Biochemist: The target is a plasmid stabilization protein from unclassified Planctomycetota: MTFYKIVIKPGAERDLKGIDMAVLPRIAGAIDGLASNPRSTNTQKIKGSAEDYRLRVGSYRILYKIYEKEKVVDVFAIKHRREAYR

The starting nanobody, numbered sequentially rather than by an antibody scheme, is: QVQLVESGGGLVQPRGSLRLSCAASGFPYSINNISWYRQAPGKEREMVSTILESIKFTNYSDSVKGRFTISRDNAKNTVYLHMNSLKPEDTAVYYCNADDGGDGPWGQGTQVTVSS

A model of the two together, with the target as the first chain:
Amino acid sequence: MTFYKIVIKPGAERDLKGIDMAVLPRIAGAIDGLASNPRSTNTQKIKGSAEDYRLRVGSYRILYKIYEKEKVVDVFAIKHRREAYR
Amino acid sequence: QVQLVESGGGLVQPRGSLRLSCAASGFPYSINNISWYRQAPGKEREMVSTILESIKFTNYSDSVKGRFTISRDNAKNTVYLHMNSLKPEDTAVYYCNADDGGDGPWGQGTQVTVSS
Repeated sequence: MTFYKIVIKPGAERDLKGIDMAVLPRIAGAIDGLASNPRSTNTQKIKGSAEDYRLRVGSYRILYKIYEKEKVVDVFAIKHRREAYR
Repeated sequence: QVQLVESGGGLVQPRGSLRLSCAASGFPYSINNISWYRQAPGKEREMVSTILESIKFTNYSDSVKGRFTISRDNAKNTVYLHMNSLKPEDTAVYYCNADDGGDGPWGQGTQVTVSS
């Protein structure tokens, strides 16, 4: 079993502050799950990017990179689905 | 199954302070993500603070921001709610919960009463 270190970038930290507090535990649980399975059924590799992935959690998208050699999952944004395009 | 036990409530004067504890039992693993809720008589239960250790994030409701501080002692597997500058409006039963969205089970809670 391979475990990945989760890193939350400053942009994702700022995004978390804007999210309804009632939703935050669900988002955190989903991010924690990336440590053991960064490529689950709810994840999608972003077209046009070599390392960018998107994890769907309700109306939110968690945007991250997988650094396989270092075993790091680098969460760089957390956006509402209407905002993830921007 | 994880069981959460709240303690530390009591009767306190306005502008006083209390520290609530949320201790976990029943599982060998640490509980990293804990939220504090409160419920006053005749009101709906509301989330007041959250600590999401897995992503190193804490947050507070507007009604308690700047007065309450949530923290965790990893060695004791315990989450604290440090309540300062208490007001009569803070009078409630306080609960902690590890479930996403507050689906329970809920403990008995710990009563905090701030005299008017």

Structural biologist: Every structure and binding effect here is inferred by computation, not observed.

Biochemist: Round one changes the binder's CDR2: S to Y at position 54 and I to V at 55. S54 grazes target A28 and D32, while I55 packs against target I8, L16, A28 and I31. Does the grip weaken or strengthen?

Structural biologist: It is predicted to weaken greatly, with no reliable pose. Tyrosine may crowd the helix, or valine may underfill the hydrophobic patch.

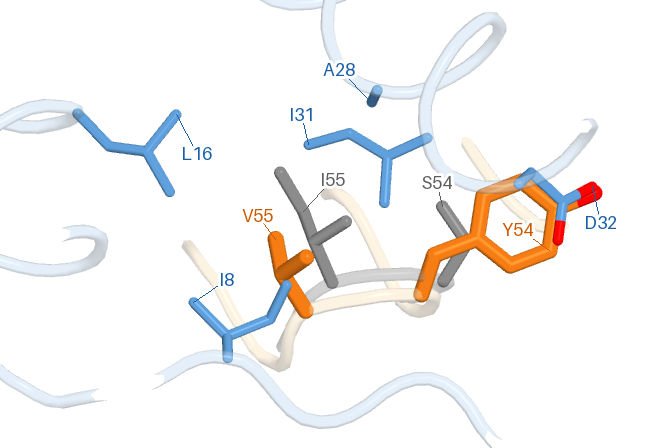
S54Y and I55V overlaid on the earlier pose near target I8, L16, A28, I31 and D32, with old side chains gray, new ones orange and target residues blue. Each close-up shows one of several predicted models, with close polar atoms joined by dashes; the discussion ignores those that don't recur across predictions.

Biochemist: Next come T to W at position 50 and N to Y at 59. Both original CDR2 residues touch target M21. Is binding tightened or loosened?

Structural biologist: Much loosened, by the look of the model, which finds no convincing placement. Two new aromatics may be too bulky together.

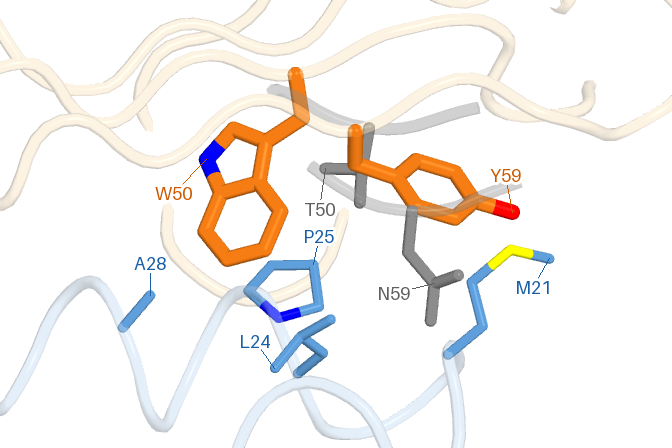
T50W and N59Y near target M21, L24, P25 and A28.

Biochemist: How would S to Q at position 54, with D to W at 100 in CDR3, change the interaction? S54 brushes target A28 and D32, and D100 brushes target P25 and R26.

Structural biologist: It would be expected to weaken sharply. Both edits add bulk at the rim, but without a dependable pose the cause is unclear.

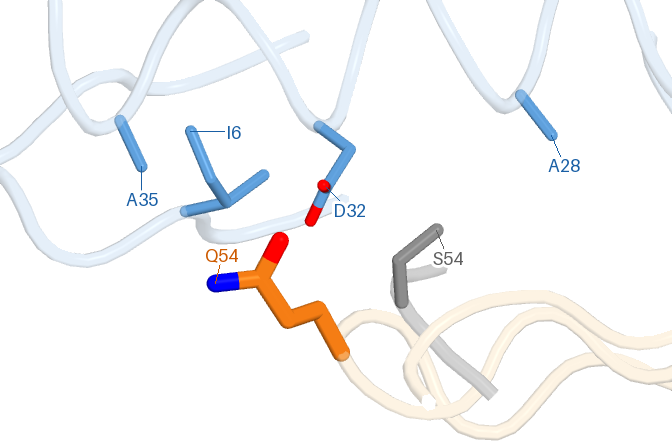
S54Q near target I6, A28, D32 and A35.

Biochemist: Take T to N at position 50, against target M21, and I to V at 55, on the patch around target L16. Gain, loss or neutral?

Structural biologist: A large predicted loss, with docking uncertain. Valine features in a second setback, suggesting isoleucine's extra carbon matters, though neither round isolates it.

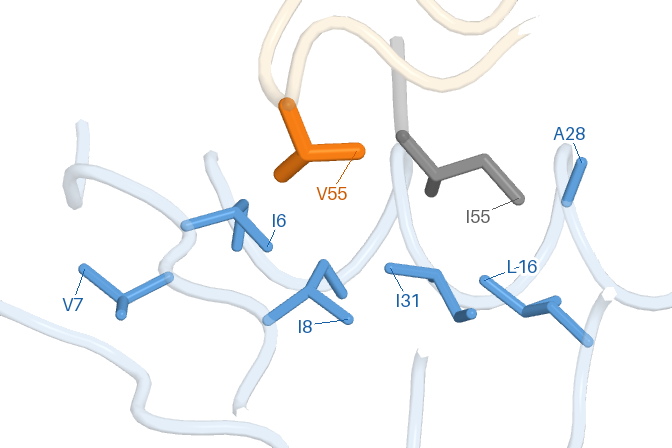
I55V near target I6, V7, I8, L16, A28 and I31.

Biochemist: Does P to T at position 28, with L to Y at 52, reduce affinity? Binder P28 in CDR1 has no steady contact; L52 in CDR2 rests on target L24 and A28.

Structural biologist: Yes, predicted affinity falls steeply, and no pose is trustworthy. Tyrosine may fit leucine's seat poorly, or losing proline may reshape the loop.

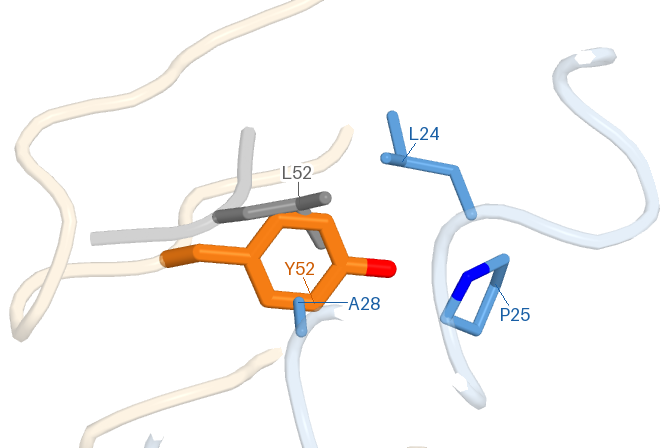
L52Y near target L24, P25 and A28.

Biochemist: What happens to the grip with S to T at position 54 and N to W at 59? Serine skims target A28 and D32; asparagine contacts target M21.

Structural biologist: It is predicted to strengthen, and both edits enter the running best. T54 packs against target I31 and D32 and hydrogen-bonds to D32, while W59 keeps the M21 contact. Binder N32 also bonds to target D32 and L52 reaches target P25, although I55 loses target I8 and I31, and F57 loses target L16. Threonine plausibly helps by adding a methyl while keeping a hydroxyl, but the credit belongs to the pair.

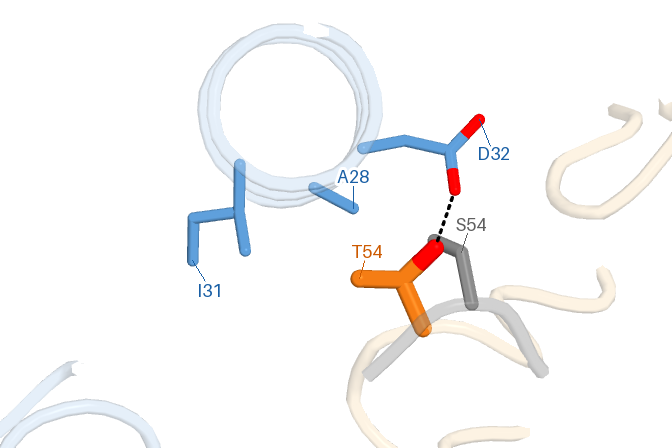
S54T near target A28, I31 and D32.

Biochemist: Now N to L at position 32 and G to Y at 101. Binder N32 in CDR1 hydrogen-bonds to target D32, and G101 in CDR3 has no regular partner. Tighter or looser?

Structural biologist: Looser, in the prediction. Y101 reaches target R26, but L32 hardly meets the aspartate. The added packing probably cannot repay the lost hydrogen bond.

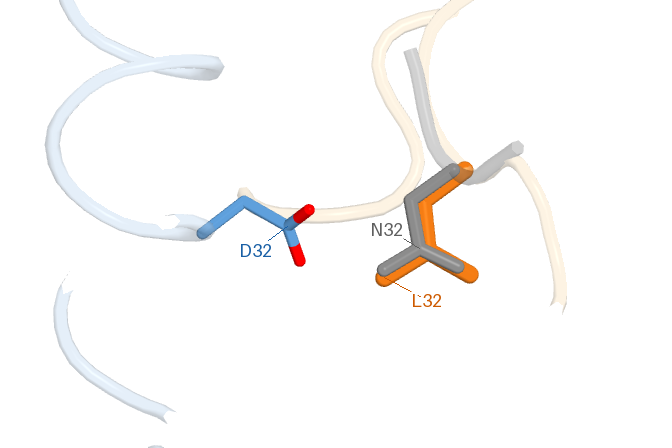
N32L beside target D32.

Biochemist: How would F to M at position 57 and W back to N at 59 change things? F57 in CDR2 now lies against target M21 and L24, and W59 against M21.

Structural biologist: They would greatly strengthen modelled binding, making this the running best. M57 contacts target L16 and L24, and N59 still meets M21. Binder T50 loses target M21, but framework M47 gains target A22 and P25, and T54 gains target A28. Flexible methionine may settle between the leucines better than a rigid ring, and tryptophan at 59 is evidently dispensable.

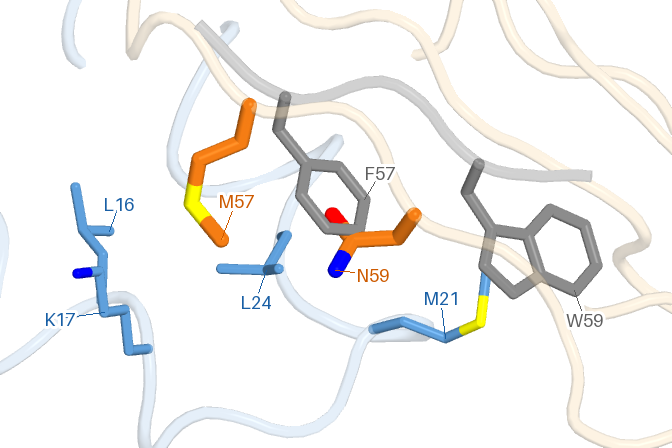
F57M and W59N near target L16, K17, M21 and L24.

Biochemist: Classify L to I at position 52 with D to I at 99. L52 covers target L24, P25 and A28; D99 in CDR3 just grazes P25.

Structural biologist: A heavy predicted loss, with no settled pose. Isoleucine branches nearer the backbone, so shape may matter at 52, though removing the charge at 99 could also be responsible.

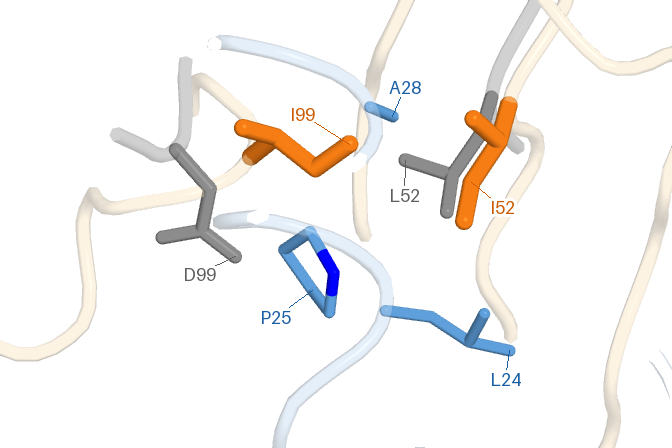
L52I and D99I near target L24, P25 and A28.

Biochemist: Does N to Q at position 33, with I to R at 55, reduce affinity? N33 in CDR1 skims target A28, G29 and D32. I55 now packs on target L16, L24 and A28.

Structural biologist: Yes, drastically in the prediction, leaving no credible complex. Burying arginine's charge among hydrophobic residues is the likelier cost.

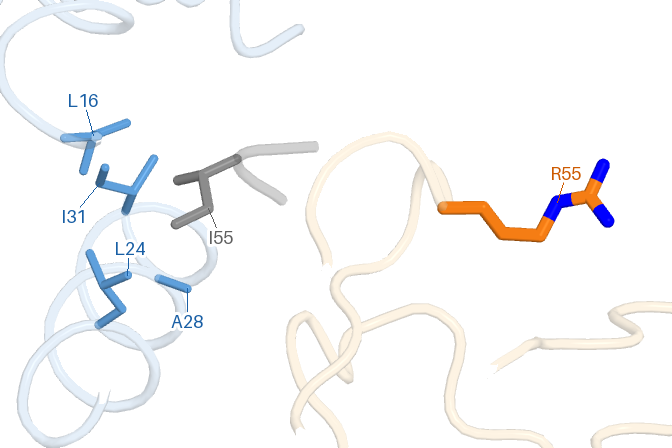
I55R overlaid on the earlier pose near target L16, L24, A28 and I31.

Biochemist: Consider L to R at position 52, over target L24, P25 and A28, and N to D at 59, against target M21. Weaker grip or stronger?

Structural biologist: Far weaker, as computed, and the placement is unreliable. Both edits bring charge to nonpolar surfaces, which presumably cannot replace the water it would shed.

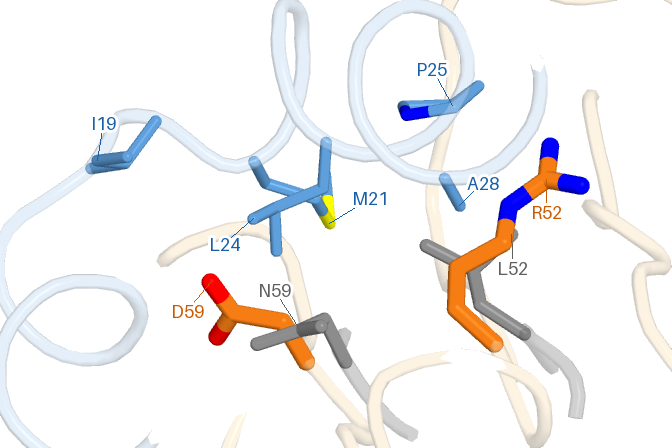
L52R and N59D near target I19, M21, L24, P25 and A28.

Biochemist: With N to Y at position 32 and N to T at 33, does binding tighten or loosen? The first asparagine bonds to target D32; the second brushes target A28, G29 and D32.

Structural biologist: It appears to loosen severely, with no clear modelled pose. Tyrosine can donate a hydrogen bond, but perhaps not from the right spot.

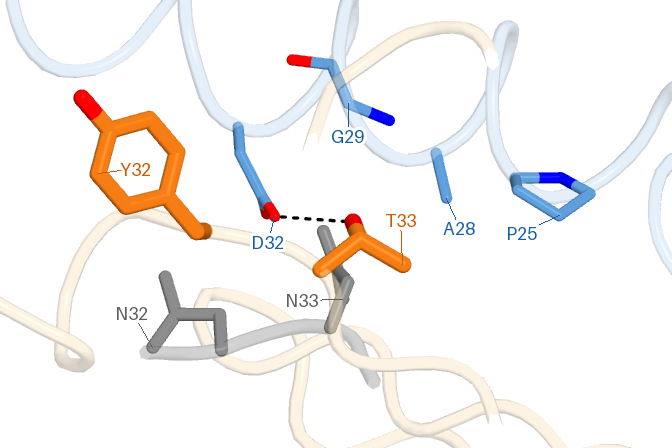
N32Y and N33T near target P25, A28, G29 and D32.

Biochemist: What would T to V at position 50 and I to T at 55 do? T50 now only skims target M21 and P25, while I55 sits on target L16, L24 and A28.

Structural biologist: They would weaken predicted binding badly, and docking becomes uncertain. Threonine at 55 is probably too small and polar for that patch.

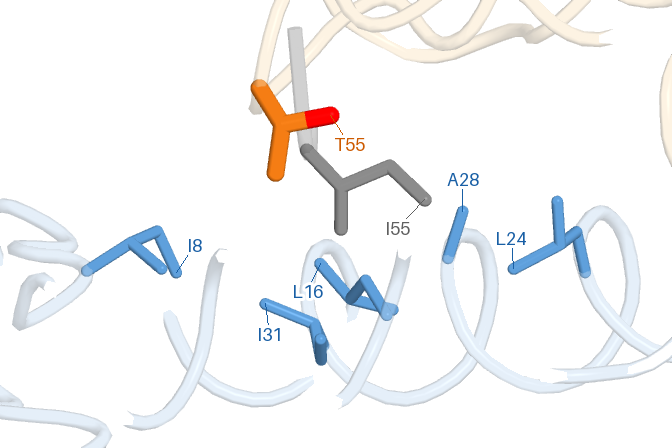
I55T near target I8, L16, L24, A28 and I31.

Biochemist: Then N to R at position 32, which bonds to target D32, and I to W at 55, on target L16, L24 and A28. Gain, loss or neutral?

Structural biologist: A large computed loss. W55 spreads across target I8, L16, A28, I31 and I78, and binder N33 bonds to target D32. But R32 scarcely reaches that aspartate, L52 loses target L24, and T54 loses target A28 and I31. The big ring may gain its contacts by displacing its neighbors.

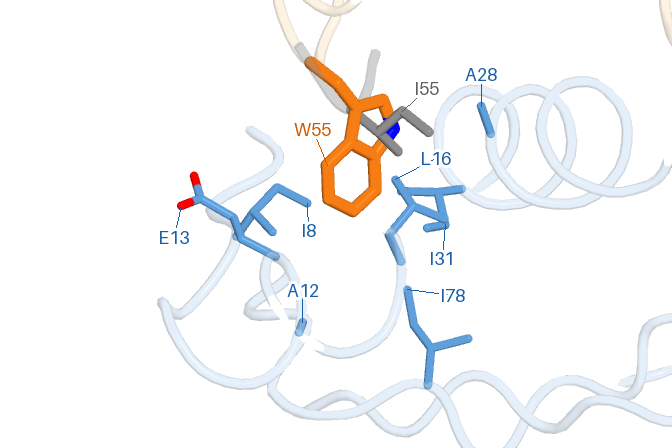
I55W near target I8, A12, E13, L16, A28, I31 and I78.

Biochemist: Does N to W at position 33, with T to N at 54, lower affinity? N33 lightly touches target A28, G29 and D32. T54 packs on target A28, I31 and D32, hydrogen-bonding to the last.

Structural biologist: Yes, expected affinity drops sharply, with no firm pose. Tryptophan may crowd the helix, and asparagine lacks threonine's methyl for packing.

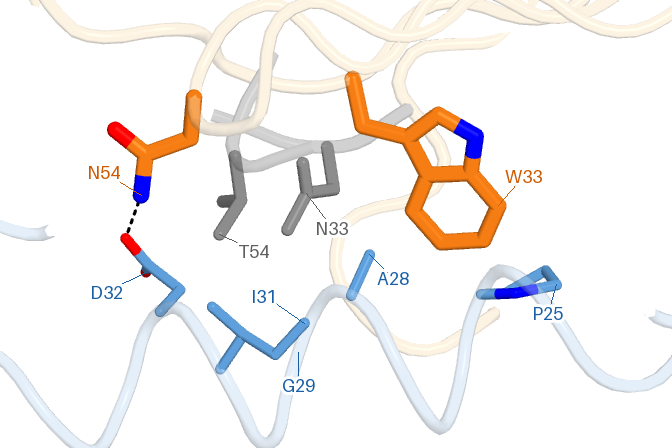
N33W and T54N near target P25, A28, G29, I31 and D32.

Biochemist: How does the grip respond to N to K at position 32 and M to I at 57? N32 bonds to target D32, and M57 touches target L16 and L24.

Structural biologist: The predicted grip is essentially unchanged, so the running best stands. K32 forms a salt bridge with target D32, and I57 keeps both leucine contacts. Each seems to preserve its predecessor's job, although opposing effects could cancel.

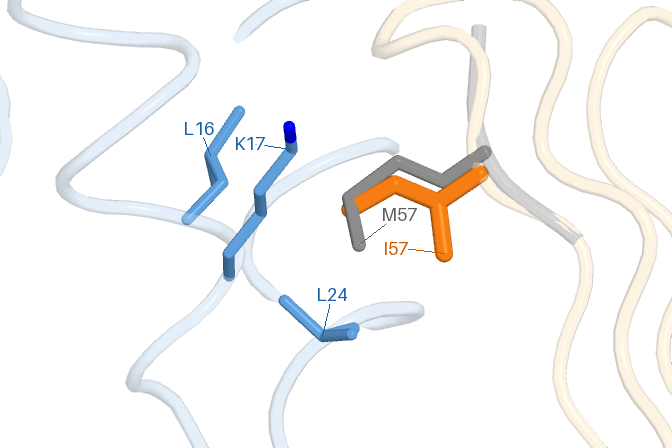
M57I near target L16, K17 and L24.

Biochemist: Is binding tightened or loosened by N to L at position 32 and L to M at 52? N32 bonds to target D32, and L52 covers target L24, P25 and A28.

Structural biologist: Greatly loosened, according to the model. M52 keeps those partners, and L32 touches the aspartate but cannot hydrogen-bond to it. T54 loses target A28, and I55 and M57 both lose target L24, suggesting that CDR2 sits less snugly.

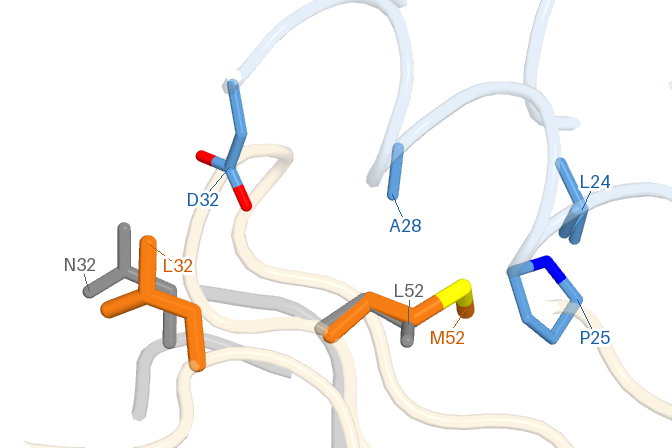
N32L and L52M near target L24, P25, A28 and D32.

Biochemist: Which design is best overall?

Structural biologist: The one from round eight: QVQLVESGGGLVQPRGSLRLSCAASGFPYSINNISWYRQAPGKEREMVSTILETIKMTNYSDSVKGRFTISRDNAKNTVYLHMNSLKPEDTAVYYCNADDGGDGPWGQGTQVTVSS

It differs from the start by S to T at position 54 and F to M at 57, with a confidently modelled interface and far better predicted binding.

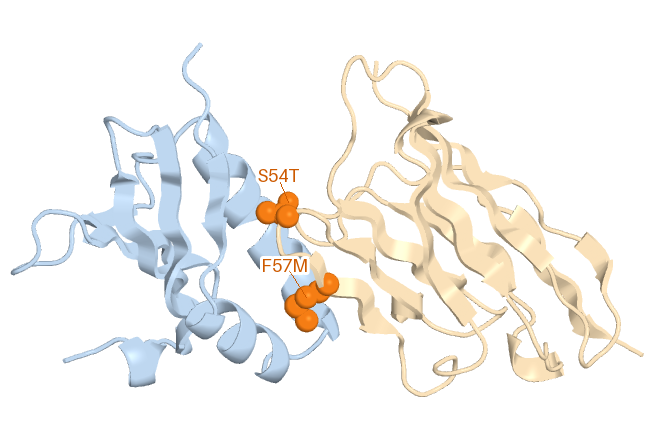
The final complex, with the target pale blue, the binder pale orange and the changed side chains as orange spheres.

Biochemist: What does this target want from a binder?

Structural biologist: The predictions favor closely fitted aliphatic side chains on its helical face at L16, L24, P25 and A28: the binder's leucine at 52, isoleucine at 55, and methionine or perhaps isoleucine at 57. Binder M47 and N59 cover target M21, with M47 extending to A22 and P25. For target D32, they favor well-placed hydrogen-bond donors: threonine at 54, which also packs against target A28 and I31, and asparagine or lysine at binder position 32.

They disfavor charge on the hydrophobic patch, aromatics at 52 or 55, smaller residues at 55, and leucine facing target D32. Since the edits all come in pairs, these single-position preferences remain inferences.